# A minibinder for 6-carboxy-5,6,7,8-tetrahydropterin synthase

This site on 6-carboxy-5,6,7,8-tetrahydropterin synthase from Actinomycetes posed a problem of mixed chemistry. Its helices and loops set aromatic rings and prolines among acids and amides, so a binder had to cover nonpolar surface without burying polar groups unpaired.

Target sequence: MYQAHLTHTFHAAHRLPHLGGKCANLHGHTWTTTVTITTPQLTEDGTIIEFGAFKTRMRTWIDNNLDHAALLGTDDPLTPSLREQGCRVAEFGRAPYGPHPWPTVEAVAELIAYHAQTWLAQAENHADEHGTWYSDTPTRCRITQVTVQETPTNTATWTES

Starting binder, 91 residues: MSEKVKEVIKEVAKLVKKKDPKKIVELVEKNVKDGILTEAQAAALFLQANAYIDSDALFHQYYMYAHGVKLNGDFRQILSEIRDELKEALK

Predicted complex (target, then binder):
């Protein structure tokens, strides 16, 4: 089995008012996420995939949707208030932020994992469209793990089953 | 896969060409309700259609179905079959 680990960092605030304590206050982290792509077999060029399209989609989506955003639950009273003030809000519990109603580090990891399946499929389709990619990538490659580190000591991991 | 599933994929391909994610959602949801598509097949079809259209609505439906389905080797086989059939129908 061969694995590639693709890492991206973003800056976001969040709060978890349903838990109480310090996490009920809006606070910020520098978040680091790592997406793992796994394959049993390399391409003829000795690579897992052509990483350019995947990296671009991963970084662009995170930069546009999570970076410099407030990650809030759709039912959080701050959500409409911050939107009214022109803040970027990533609204958990609503498309495209998934079904988990609160932005726990675990929910962020899962969200990135489901988007990463999309980025992998989109990267493969670009290769087919332009004729420059390996057509067997969907059967050969999987998203097997996503980690999200919100502090130096707090990391959540999503794994495929 | 069954011929009924292949026919659904051909109809989805037409809607992908029209870039109509709302009708794709309606069509796939109906075929799950009617027992033609499994939830795993619906998740795979939403994922693959979204690879062409890049729609929040298609991603949302993918996530909702896939959340109850494990993203493992069995799902990868279903995804591969759906991807190949959709790609063929789009030619």

All structures and binding outcomes here were computed, and none was measured. Each variant was made from the running best, initially the starting binder, and compared with it. Changes always refer to binder residues.

## L47M

Binder L47, in helix 3, lay against target Q117 and T118. With methionine there, the design was less likely to bind, by the model. M47 touched Q117 and A121 instead, and binder Y62 lost its contact with Q117. Branched leucine may have fitted this helix surface better than a flexible chain, and it was retained.

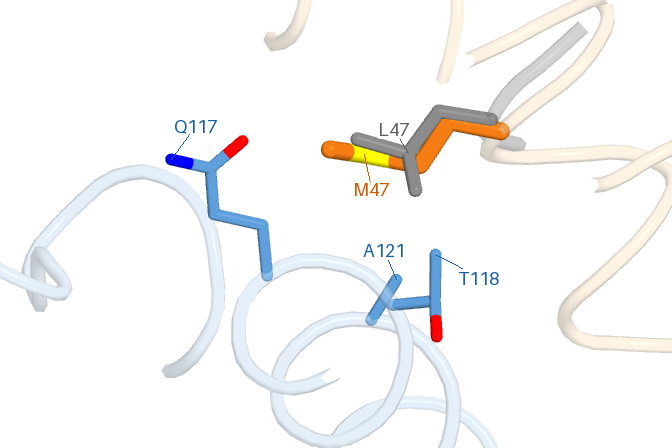
L47M beside target Q117, T118 and A121, with the old side chain gray, the new one orange and target residues blue. Here and below, any dashes link polar atoms that lie close in one sampled model; only those that persist from model to model count as bonds in the text.

## L71S

Binder L71, in the loop after helix 4, rested on target Y114 and W158. Serine was expected to enhance affinity, and this variant became the running best. S71 made no lasting target contact, so the contacts did not explain the gain. Perhaps a small polar residue let the loop settle more easily.

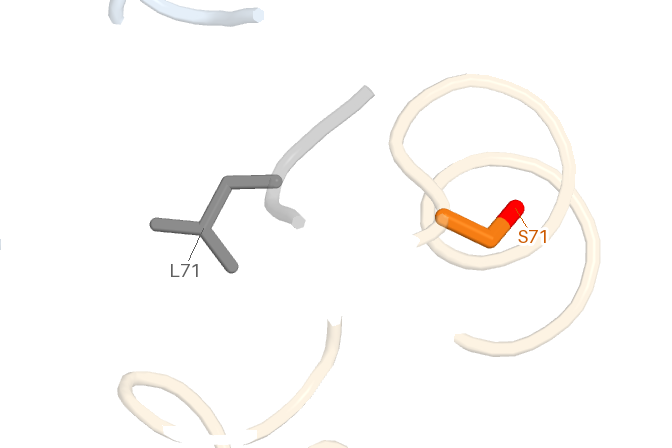
L71S, with the old binder overlaid on the new pose and no target residue near enough to draw.

## Y52R+H67R

Binder Y52, in helix 3, leaned on target N125, while H67, in helix 4, touched target P99. The double arginine variant was more likely to bind, by the model, and became the running best. R52 hydrogen-bonded to N125. R67 kept P99, reached target Y114 and formed a salt bridge with target E110. Arginine can lay its long stem on nonpolar surface while its charged tip finds a partner, which plausibly suited this site, although neither change could be credited alone.

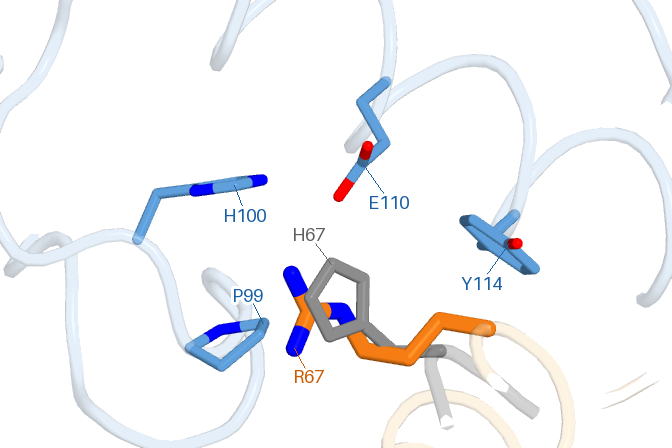
H67R with target P99, H100, E110 and Y114.

## K4E

Binder K4, in helix 1, had no persistent contact with the target. Reversing its charge left predicted affinity about the same. E4 also stayed clear of the interface, which probably explained the indifference. The change was not kept.

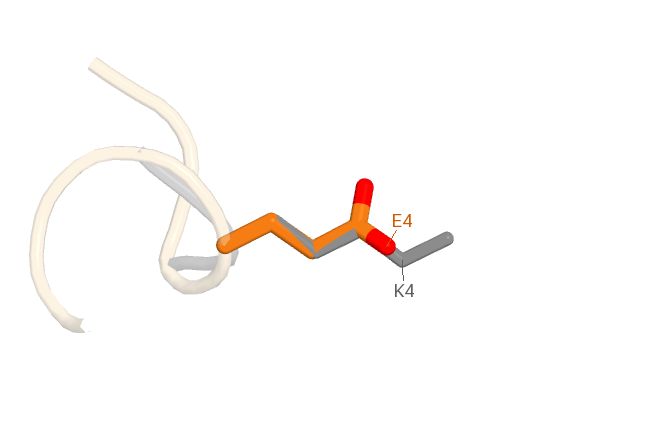
K4E, with no target residue near enough to draw.

## Y63H

Binder Y63, in helix 4, covered target G98, P99, E110, L111 and Y114 and hydrogen-bonded to E110. Histidine was expected to reduce affinity. H63 kept the hydrogen bond but no longer reached G98 or L111, while the backbone of binder A51 gained a bond to target N125. The smaller, more polar ring probably filled this patch less well. Tyrosine stayed.

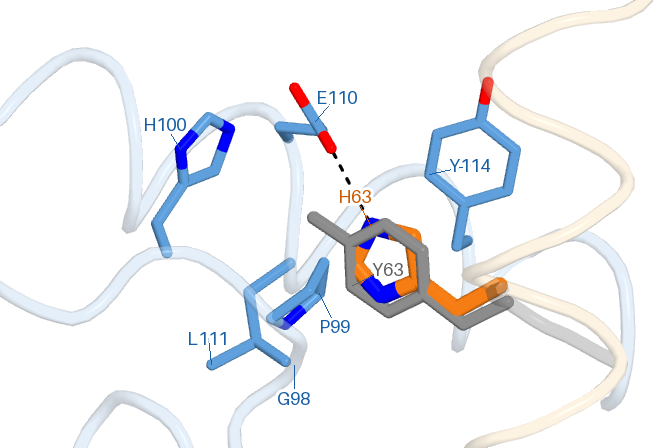
Y63H among target G98, P99, H100, E110, L111 and Y114.

## A66G+K70L

Binder A66, in helix 4, sat against target Y114, and K70, in the following loop, grazed target S161. By the model, the pair made binding less likely. L70 lay on Y114, and the backbones of G66 and binder R67 hydrogen-bonded to it, but R67 lost its salt bridge with target E110. That loss, or glycine's tendency to loosen helices, may have outweighed the new contacts. Neither change was kept.

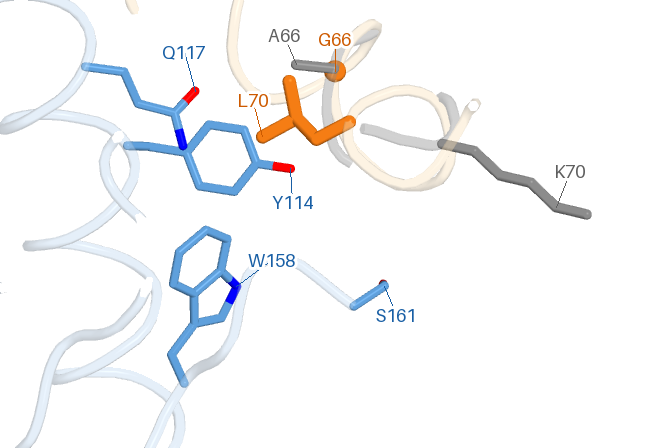
A66G+K70L near target Y114, Q117, W158 and S161.

## R52L+R76M

Binder R52 hydrogen-bonded to target N125, and R76, in helix 5, lay against target R142, bringing positive charges together. The variant was about as likely to bind as the running best, by the model, and was set aside. M76 touched target T139 and R142, while L52 only brushed target Y134. Binder R83 gained a bond to the target S135 backbone, and binder K87 lost its salt bridge with target D128. Relief of the repulsion may have offset the lost polar contacts.

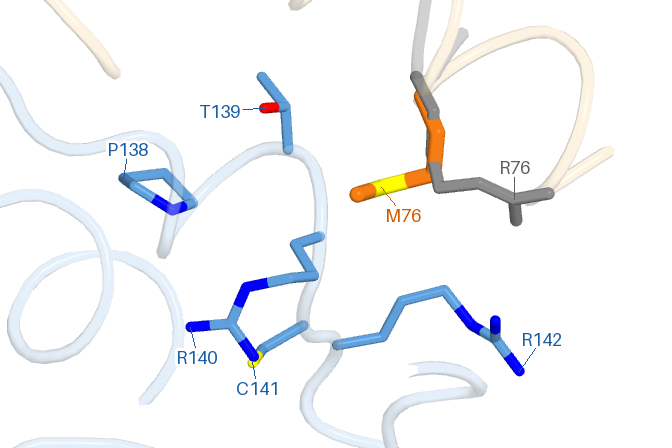
R76M beside target P138, T139, R140, C141 and R142.

## A66Q

This variant changed only binder A66, whose methyl group met target Y114. Glutamine was expected to reduce affinity and was not adopted. Q66 still touched Y114, and binder N72 and R83 gained contacts with target S161 and S135, respectively, so the contacts offered no clear cause. A compact nonpolar group may simply have suited the ring better.

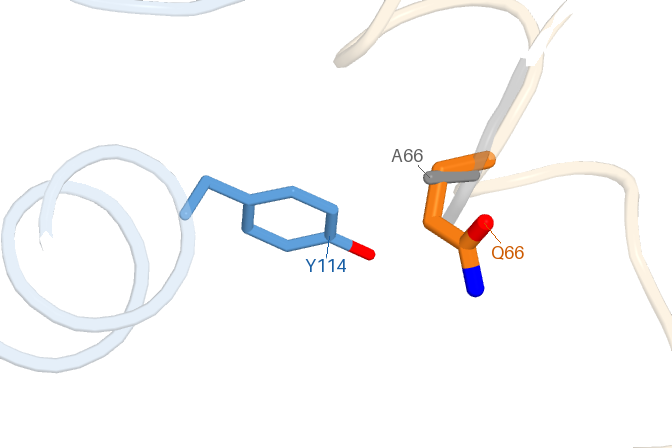
A66Q against target Y114.

## A51P

Binder A51, in helix 3, nestled against target A121 and Q122. With proline, the design was far less likely to bind, by the model, so alanine remained. The binder could not be placed reliably, leaving no new contacts to interpret. Proline lacks a backbone NH and may have distorted the helix where it closely approached the target.

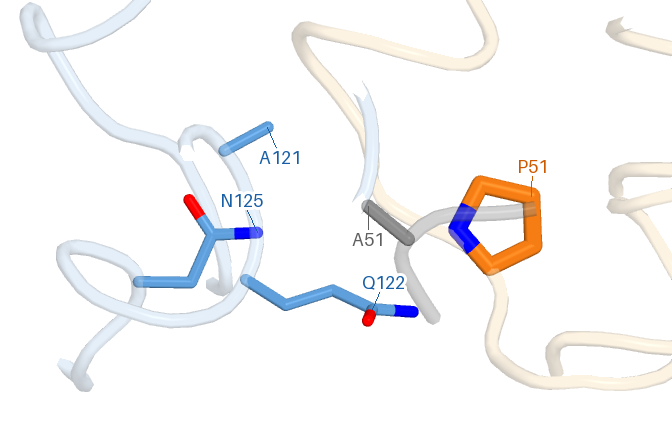
A51P with target A121, Q122 and N125.

## R52Q+F59W

Binder R52 bonded to target N125, while F59, in helix 4, lay among target P96, Y114, H115 and T118. Together these changes were expected to reduce affinity sharply, and both were dropped. The binder shifted, with W59 trading T118 for target G98 and Q52 reaching target T132 and W133. Binder L47 and A51 left target A121, and A51 also left Q122, although helix 5 found new partners. Tryptophan may have been too bulky, but it was not tested alone.

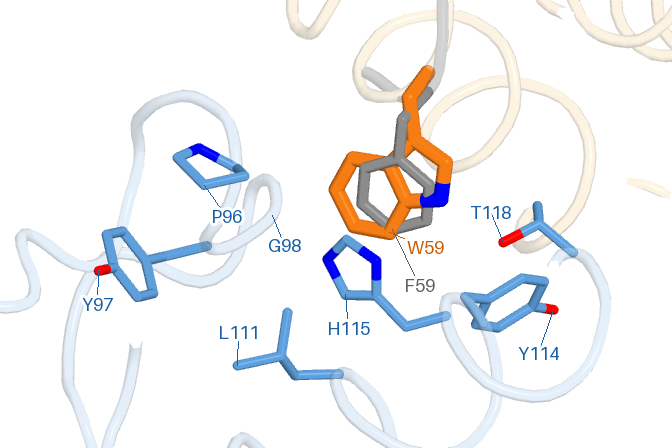
F59W among target P96, Y97, G98, L111, Y114, H115 and T118.

## L45I

Binder L45 belonged to helix 3 but did not consistently touch the target. Isoleucine made no appreciable difference to predicted binding. I45 likewise made no lasting contact, as one might expect of a conservative swap outside the interface. Leucine was retained.

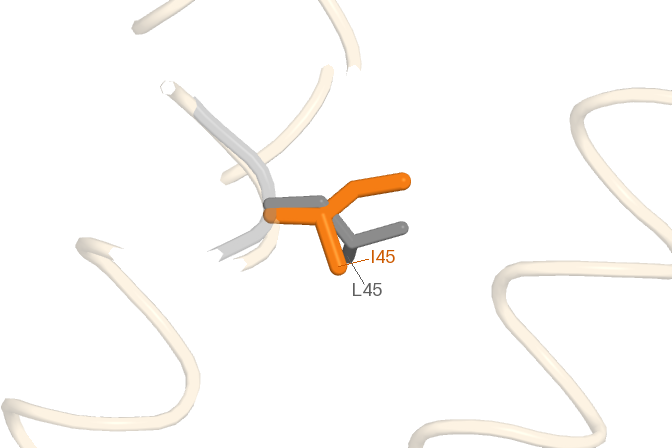
L45I, with no target residue close enough to show.

## A51V+K87I

Binder A51 met target A121 and Q122, and K87, in helix 5, formed a salt bridge with target D128. The model made this variant much less likely to bind, and it was discarded. The binder moved, and neither new residue held a target contact. Binder L47 lost A121, and binder R52 lost its bond to target N125. Branched valine may have crowded the space alanine fitted, although the lost lysine could also have contributed.

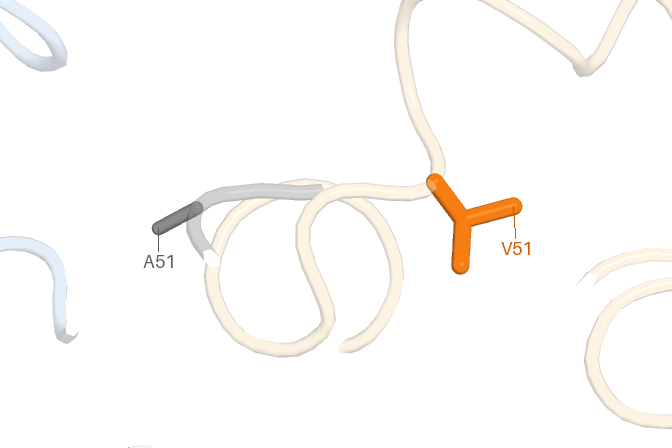
A51V, with the old binder overlaid on the new pose and no target residue near enough to draw.

## Y63M

Binder Y63 spanned target G98, P99, E110, L111 and Y114, with a hydrogen bond to E110. Methionine was expected to leave affinity roughly unchanged, and tyrosine stayed. M63 covered the same residues without that bond. Binder R67 drew against E110, and binder R83 and K87 engaged target E124, which may have compensated. Histidine had kept the bond yet fared worse, so nonpolar coverage appeared to matter more here.

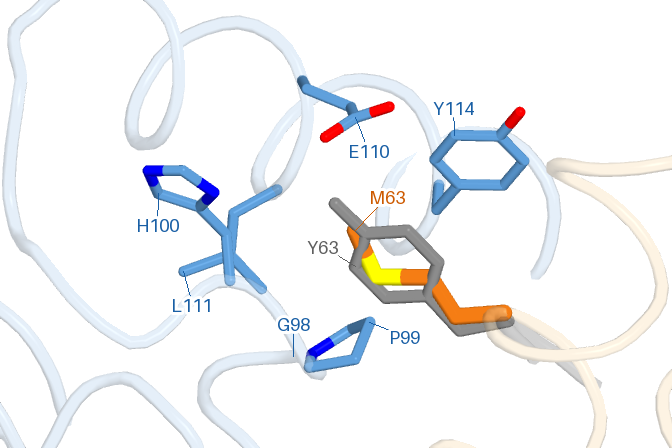
Y63M among target G98, P99, H100, E110, L111 and Y114.

## R52Y+D54L

Binder R52 hydrogen-bonded to target N125, and D54, in the loop after helix 3, lightly touched target Q122. A reduction in affinity was expected for this pair, which was not carried forward. Y52 rested on N125 without the bond, and L54 lay against Q122. These target amides may have favored polar neighbors, though the two effects could not be separated.

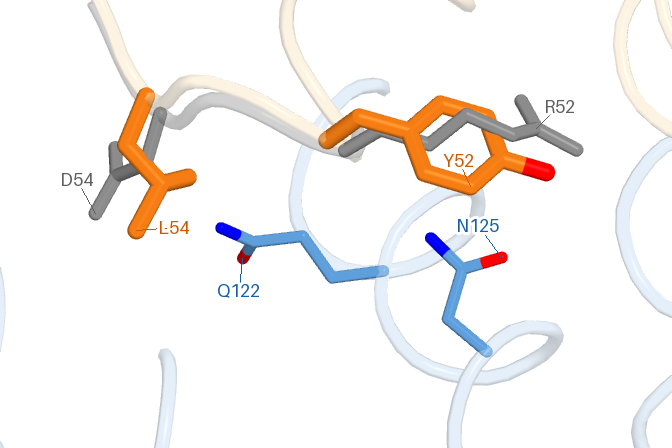
R52Y+D54L beside target Q122 and N125.

## Y62L+R83D

Binder Y62, in helix 4, contacted target Y114, Q117 and T118 and hydrogen-bonded to Q117. Binder R83, in helix 5, lay on target P138. Binding became far less likely, by the model, and neither change was kept. L62 only skimmed Y114 and T118, and D83 scarcely reached target S135. Binder N50 and L79 gained contacts, but R52 and K87 lost their bonds to target N125 and D128. The shorter side chains probably left the surface poorly covered, and aspartate may also have been unwelcome near the target's acids.

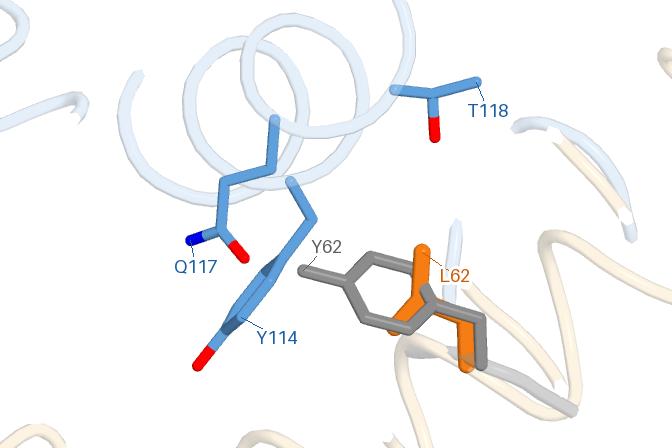
Y62L with target Y114, Q117 and T118.

## Q48S

Binder Q48, in helix 3, made glancing contact with target A121 and N125. With serine, the design was neither clearly more nor less likely to bind, by the model, and glutamine stayed. S48 made no lasting contact. Binder R52 exchanged N125 for a salt bridge with target E124, binder A51 and R83 gained hydrogen bonds, and binder K87 released target D128. These polar pairings seemed fairly interchangeable.

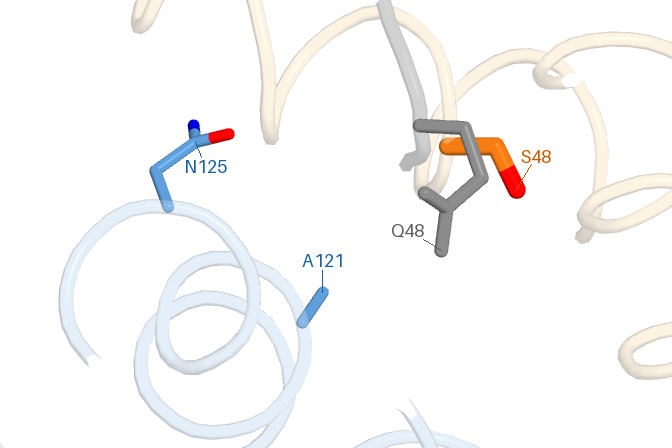
Q48S near target A121 and N125.

## D54S+Y62L

Binder D54 grazed target Q122, while Y62 lay across target Y114, Q117 and T118 and bonded to Q117. The combination was expected to reduce affinity and was not adopted. S54 hydrogen-bonded to Q122 and binder N50 to T118, but L62 again made only faint contact, and binder H60 left target A95. Both variants containing Y62L fared worse, suggesting that the tyrosine mattered, although neither isolated it.

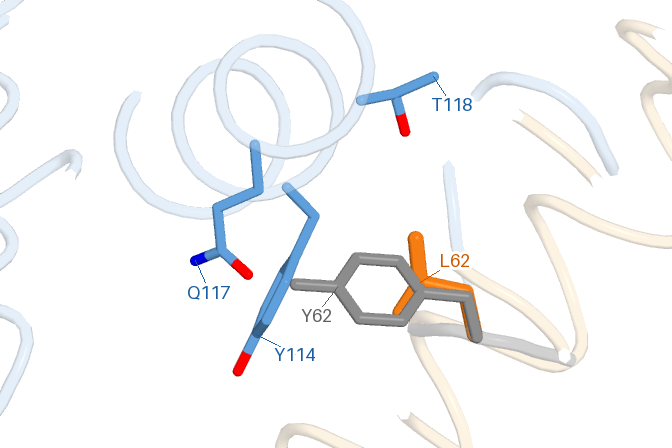
Y62L beside target Y114, Q117 and T118.

## The resulting design

The overall best carried Y52R+H67R+L71S and was more likely to bind than the starting binder, by the model. Its interface was predicted with confidence, and in this structure binder S71 hydrogen-bonded to target E160.

Final sequence: MSEKVKEVIKEVAKLVKKKDPKKIVELVEKNVKDGILTEAQAAALFLQANARIDSDALFHQYYMYARGVKSNGDFRQILSEIRDELKEALK

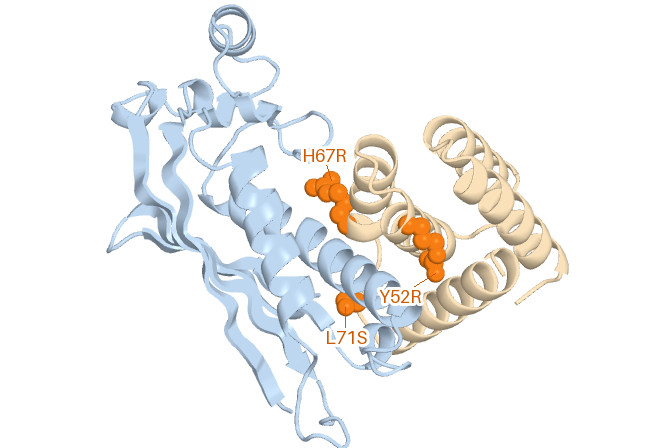
The final complex, with the target pale blue, the binder pale orange and side chains that differ from the start as orange spheres.

## What this target wants from a binder

The predictions favored a broad, largely nonpolar helix 4 face around target Y114. Binder F59 covered target P96 and H115, and Y62 supplied a ring and a hydrogen bond to target Q117. Position 63 needed enough nonpolar reach to cover target G98 and L111, which tyrosine and methionine provided and histidine did not. Alanine was preferred at 66. On helix 3, leucine at 47 and alanine at 51 fitted best among those tried against target T118, A121 and Q122.

Around this core, the predictions favored serine over leucine at 71, and arginines at 52 and 67, introduced together, facing target N125 and E110. The salt bridge from binder K87 to target D128 appeared more dispensable.

The clearest change to avoid was proline at 51. Valine at 51, tryptophan at 59, leucine at 62, glycine at 66 and aspartate at 83 were also suspect, but each was tested only alongside another change.